The target was thioredoxin, with this sequence: MKISVTAKNYPQEVLHSEISVLVEFFAAWCAKCAMMESVVDELSEGYDGKVKICQIDIDKNKALAAEFGVGIVPTFVLFKKGKPVSAAGGILSRKVLEDMIKE

The starting binder was an antibody Fv: VH: QVQLVESGGGVVQPGRSLRLSCAASGFDISFYAMHWVRQAPGKGLEWVAVIQVIGDQKYSVDSVKGRFTISRDNSKNTLFLQMNSLRAEDTAVYYCAKLFPLGDDEYGAPVWGQGTTVTVSS VL: QSVLTQPPSVSAAPGQKVTISCSGSSSNIGDNEVSWYQQLPGTAPKLLIYDDDERPSGIPDRFSGSKSGTSTTLGITGLQTGDEADYYCGTLDSSRNRWVFGGGTKLTVL

The site combined a helical stretch of the target, from Lys62 to Phe68, with neighbouring surfaces around Tyr10, His16 and Pro84. Binder residues carry H: for the heavy chain or L: for the light chain, target residues have no prefix, and numbering is sequential along each chain. At the start, H:Phe100 and L:Leu92 lay against that helix, H:Ile54 hydrogen-bonded to the backbone of Phe68, and L:Asp31 formed a salt bridge with Lys62. All structures and binding effects were computed, not measured.

## Design 1: L:Asp31 and L:Leu92

With leucine in place of L:Asp31 and aspartate in place of L:Leu92, computed binding fell sharply. The original aspartate had paired with Lys62, and the original leucine had covered Ala63 and Ala66. No reliable pose emerged, but losing a salt bridge while bringing charge to a nonpolar patch was a plausible cause. The starting binder remained the incumbent, the best design so far.

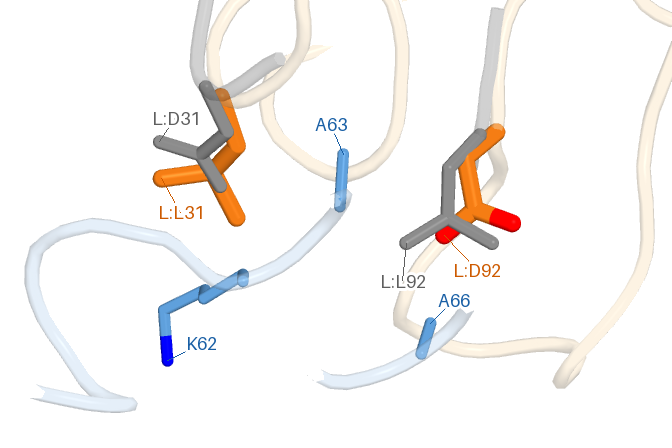
Leucine in place of L:Asp31 and aspartate in place of L:Leu92 near Lys62, Ala63 and Ala66, with old side chains gray, new ones orange and target residues blue. Dashes in these pictures mark polar contacts in a single prediction; the discussion ignores those that don't recur across predictions.

## Design 2: H:Gly108

Tryptophan in place of H:Gly108 left predicted binding about the same. Where glycine had grazed Leu15, the indole lay against Pro11, Leu15 and His16, and contacts appeared elsewhere, including a salt bridge from H:Asp28 to Lys83. Why these additions brought no gain was unclear, and the substitution was not retained.

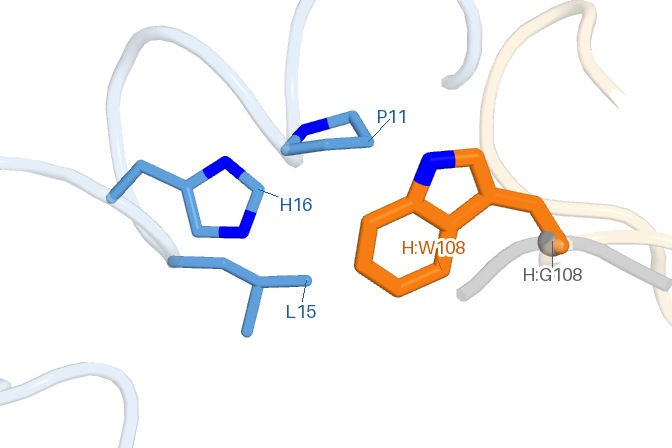
Tryptophan in place of H:Gly108 beside Pro11, Leu15 and His16, with the old binder overlaid on the new pose.

## Design 3: H:Leu102

Valine in place of H:Leu102 was computed to be neutral. Leucine had touched Tyr10 and Leu64, whereas the shorter valine met Pro11. One nonpolar contact apparently compensated for another, and the incumbent stood.

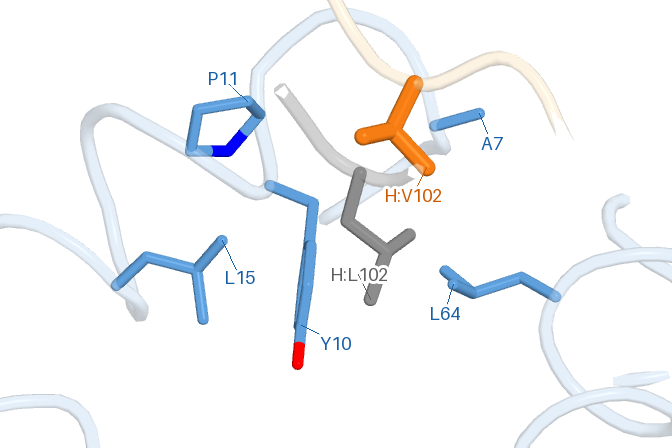
Valine in place of H:Leu102 near Tyr10, Pro11 and Leu64.

## Design 4: H:Phe100 and H:Gly103

Glutamate in place of H:Phe100, with glutamine in place of H:Gly103, was strongly disfavored by the calculation and set aside. The phenyl ring had rested on Ala63, Leu64 and Glu67, while the glycine had no stable contact. The variant could not be placed with confidence. A carboxylate beside Glu67 may have been repelled, although the glutamine could also have disturbed the loop.

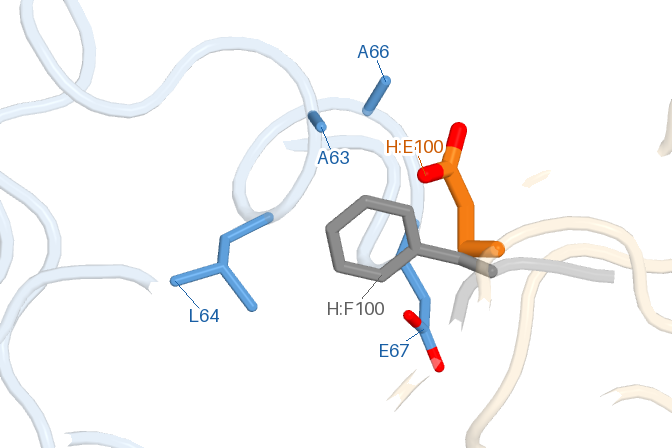
Glutamate in place of H:Phe100 near Ala63, Leu64 and Glu67.

## Design 5: H:Leu102 and L:Leu92

The design with threonine in place of H:Leu102 and glutamate in place of L:Leu92 was predicted to bind far more weakly and was dropped. The heavy-chain leucine had covered Tyr10 and Leu64, the light-chain one Ala63 and Ala66. Polar groups probably suited these surfaces poorly, but the pose was uncertain and neither substitution could be singled out.

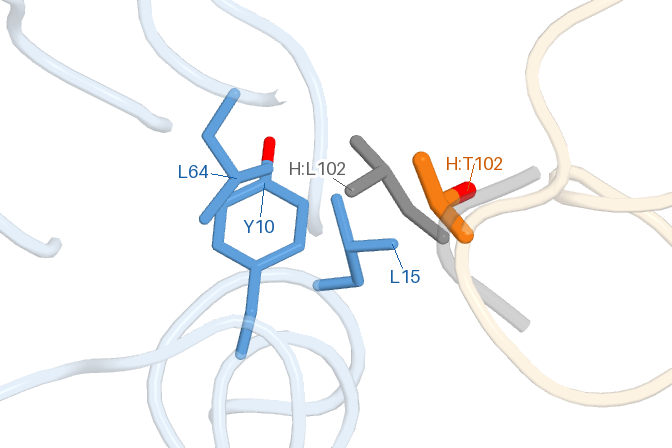
Threonine in place of H:Leu102 near Tyr10, Leu15 and Leu64.

## Design 6: L:Asp53 and L:Leu92

Tyrosine in place of L:Asp53 and aspartate in place of L:Leu92 scarcely changed computed binding, so the incumbent stayed. Neither residue at L:53 engaged the target steadily. L:Asp92 kept Ala63 but lost Ala66, while L:Asn32 gained a hydrogen bond to the Ala63 backbone and H:Ile54 reached Val77. This tolerance suggested that design 1 had suffered from replacing L:Asp31, alone or in combination.

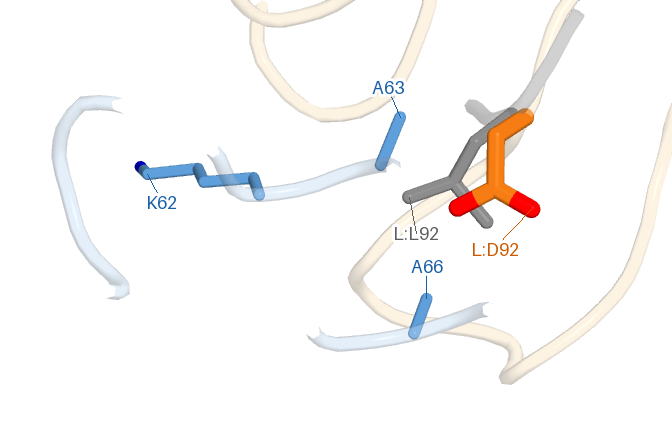
Aspartate in place of L:Leu92 near Lys62, Ala63 and Ala66.

## Design 7: H:Phe100 and H:Asp105

With methionine in place of H:Phe100 and proline in place of H:Asp105, predicted binding held level. Methionine preserved the contacts with Ala63, Leu64 and Glu67, suggesting that an aromatic ring was not essential. Proline gave up the hydrogen bond to His16. Neither was carried forward.

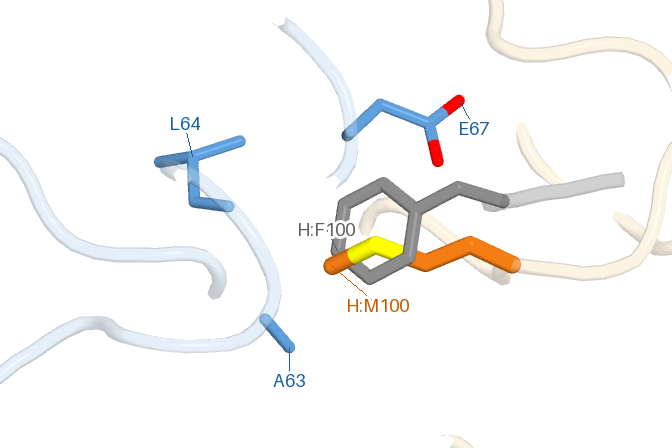
Methionine in place of H:Phe100 beside Ala63, Leu64 and Glu67.

## Design 8: H:Gln52 and H:Gly108

Arginine in place of H:Gln52 and threonine in place of H:Gly108 improved the modelled interface, and both entered the incumbent. Arginine kept glutamine's hydrogen bond to the Ala66 backbone and its contact with Gly69, and also lay along Glu67 and Phe68, where a long cationic side chain may have suited the nearby acid. Threonine rested on Pro11, whereas glycine had only brushed Leu15. Elsewhere, H:Asp28 formed a salt bridge with Lys83, and H:Ile54 reached Phe25 and Val77. The gain could not be assigned to either substitution alone.

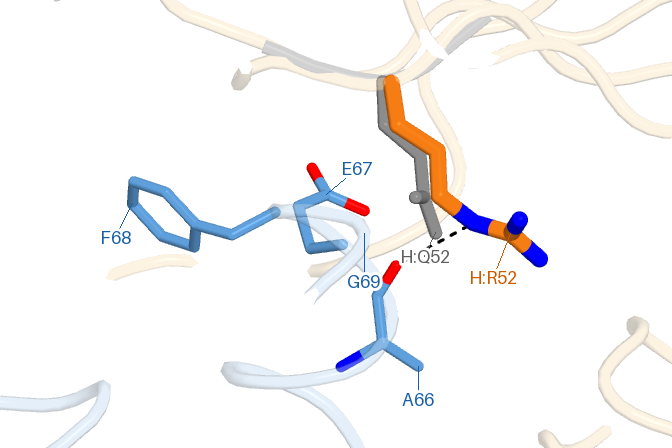
Arginine in place of H:Gln52 beside Ala66, Glu67, Phe68 and Gly69, with the old binder overlaid on the new pose.

## Design 9: H:Ala33 and H:Phe100

Arginine in place of H:Ala33, together with valine in place of H:Phe100, was computed to be highly unfavorable and was discarded. Both original residues had touched Glu67, and the ring also met Ala7, Ala63 and Leu64. No dependable pose was found. Despite its complementary charge, arginine may have been too large for the space that alanine occupied.

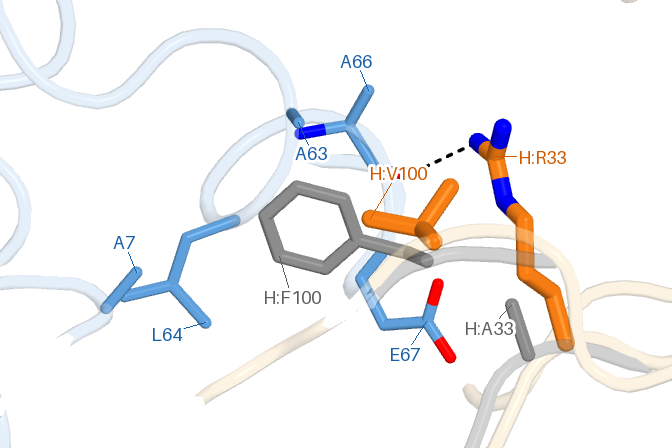
Arginine in place of H:Ala33 and valine in place of H:Phe100 near Ala63, Leu64 and Glu67.

## Design 10: H:Phe31

With glutamine in place of H:Phe31, computed binding went up, making this the new incumbent. The phenylalanine, initially near Pro84, had by now settled against Leu15, Gly82 and Lys83. Glutamine preserved those contacts and added a hydrogen bond to the Gly82 backbone, which probably outweighed the loss of contact between H:Ile54 and Phe25.

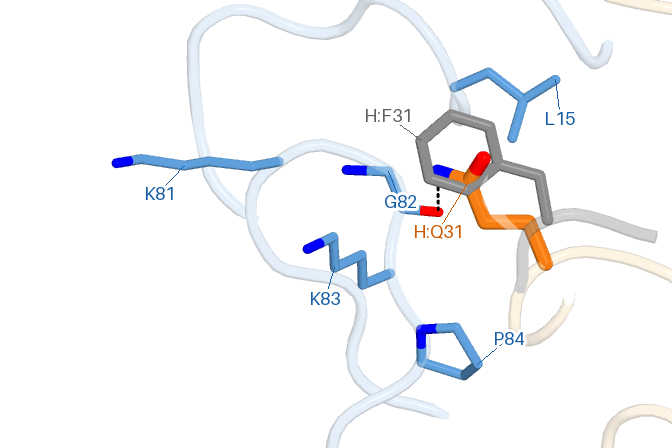
Glutamine in place of H:Phe31 beside Leu15, Gly82 and Lys83.

## Design 11: H:Phe100 and H:Leu102

Leucine in place of H:Phe100 and tyrosine in place of H:Leu102 made little difference to predicted binding and were not kept. H:Leu100 held Ala63 and Glu67 but released Ala7 and Leu64. The tyrosine kept Tyr10 and exchanged Ala7 for Pro11 and Leu64, perhaps covering surface that its smaller neighbour had vacated.

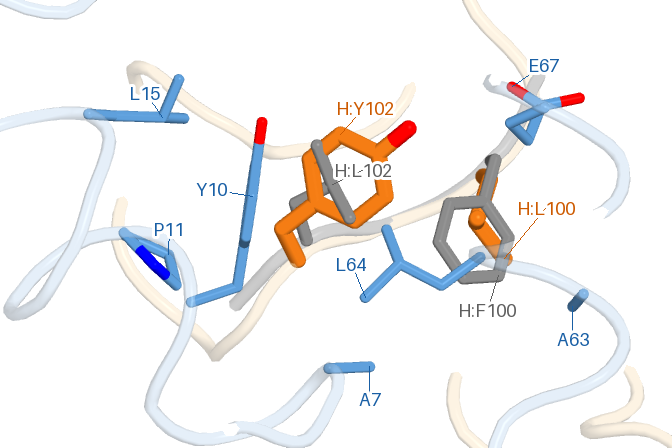
Leucine in place of H:Phe100 and tyrosine in place of H:Leu102 near Tyr10, Pro11, Leu64 and Glu67.

## Design 12: H:Phe100 and H:Pro101

Valine in place of both H:Phe100 and H:Pro101 was neutral in the calculation, leaving the incumbent unchanged. H:Val100 retained only Glu67, and H:Val101, like the proline, grazed Ala7. H:Leu102 gained Pro11, while H:Arg52 lost Glu67 and L:Leu92 lost Ala63. The contacts did not explain why thinner packing was tolerated, but the result pointed to arginine, alone or with valine, as the liability in design 9.

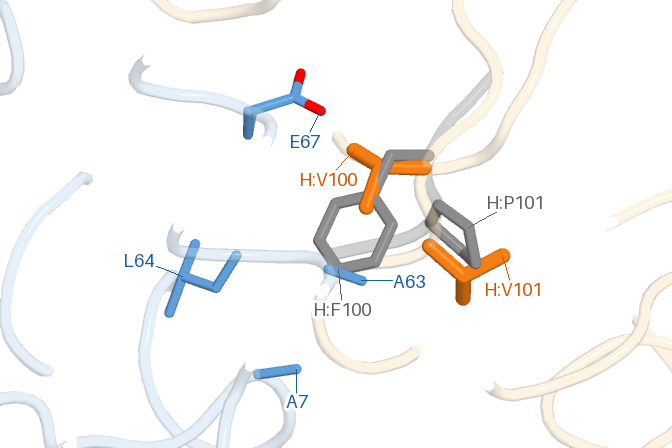
Valine in place of both H:Phe100 and H:Pro101 near Ala7, Ala63, Leu64 and Glu67.

## Design 13: H:Ile54 and H:Tyr107

With leucine in place of H:Ile54 and aspartate in place of H:Tyr107, computed binding roughly matched that of the incumbent, which stayed. Leucine reproduced the backbone hydrogen bond to Phe68 and the packing against Phe68 and Val77. The tyrosine no longer had a stable partner, whereas aspartate hydrogen-bonded to His16, a gain possibly offset as H:Arg52 lost contact with Glu67.

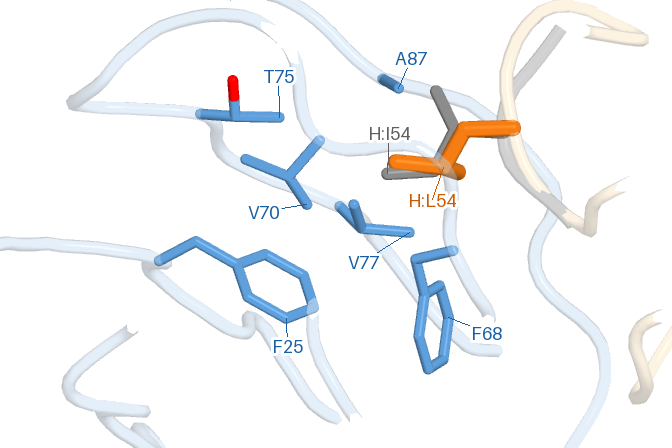
Leucine in place of H:Ile54 near Phe25, Phe68 and Val77.

## Design 14: H:Val53 and H:Phe100

Arginine in place of both H:Val53 and H:Phe100 made the modelled interface deteriorate severely, and the pair was rejected. The valine had touched Phe68 and Pro84 and shared a backbone hydrogen bond with Glu67, while the ring had covered Ala7 and the helix. The new pose was unreliable, but burying long charged side chains on these largely nonpolar surfaces was probably costly.

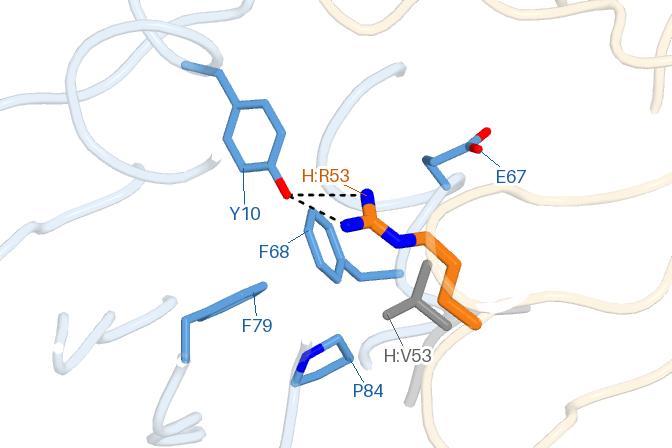
Arginine in place of H:Val53 near Glu67, Phe68 and Pro84.

## Design 15: H:Tyr107 and L:Leu92

The design with glutamate in place of H:Tyr107 and phenylalanine in place of L:Leu92 was predicted to bind more tightly and became the incumbent. Phenylalanine kept leucine's contacts with Ala63 and Ala66 and extended to Lys62. Glutamate just reached His16, where tyrosine had no steady contact, and H:Arg52 slipped off Phe68. Broader packing by the ring was a plausible explanation, although the substitutions were not tested separately.

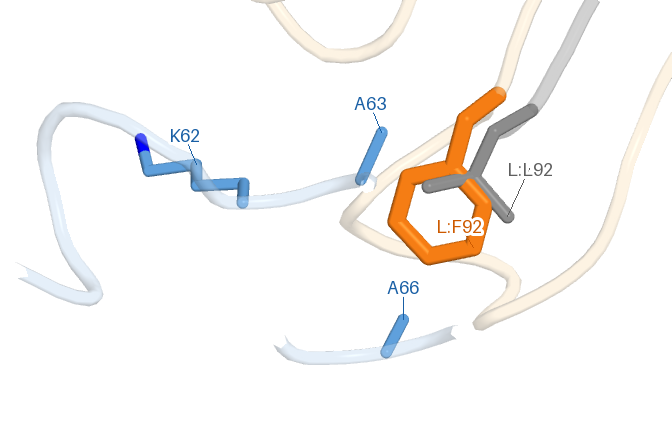
Phenylalanine in place of L:Leu92 beside Lys62, Ala63 and Ala66.

## The resulting interface

Design 15 was the best overall and was predicted to bind far more tightly than the start. Its sequence was: VH: QVQLVESGGGVVQPGRSLRLSCAASGFDISQYAMHWVRQAPGKGLEWVAVIRVIGDQKYSVDSVKGRFTISRDNSKNTLFLQMNSLRAEDTAVYYCAKLFPLGDDEETAPVWGQGTTVTVSS VL: QSVLTQPPSVSAAPGQKVTISCSGSSSNIGDNEVSWYQQLPGTAPKLLIYDDDERPSGIPDRFSGSKSGTSTTLGITGLQTGDEADYYCGTFDSSRNRWVFGGGTKLTVL

It carried the substitutions of designs 8, 10 and 15, giving H:Gln31, H:Arg52, H:Glu107, H:Thr108 and L:Phe92.

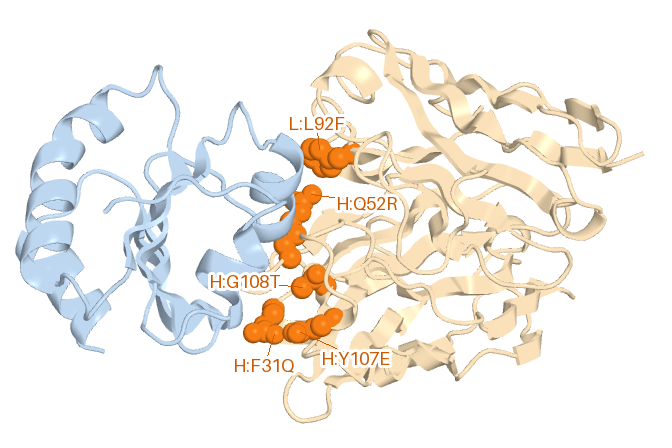
The whole final complex, with the target pale blue, the binder pale orange and side chains that differ from the start as orange spheres.

The predictions favored nonpolar cover over Ala63, Leu64 and Ala66, supplied by phenylalanines at H:100 and L:92. Methionine, leucine and valine were each tolerated at H:100 in some pairing, and H:102 accepted leucine, valine or, alongside H:Leu100, tyrosine. At the end of the helix, H:53 and H:54 combined backbone hydrogen bonds with aliphatic packing around Phe68.

Around this core, the calculation favored polar side chains with specific partners: glutamine at H:31 for the Gly82 backbone, and arginine at H:52 for Ala66 and Glu67, together with threonine at H:108 against Pro11. Aspartates at H:28, L:31 and L:51 paired with Lys83, Lys62 and Lys8, respectively.

The predictions argued against charge at H:100, arginine at H:33 or H:53, and an acid at L:92 combined with loss of L:Asp31 or a polar H:102, although each warning rested on paired substitutions. Extra contacts alone did not ensure tighter predicted binding.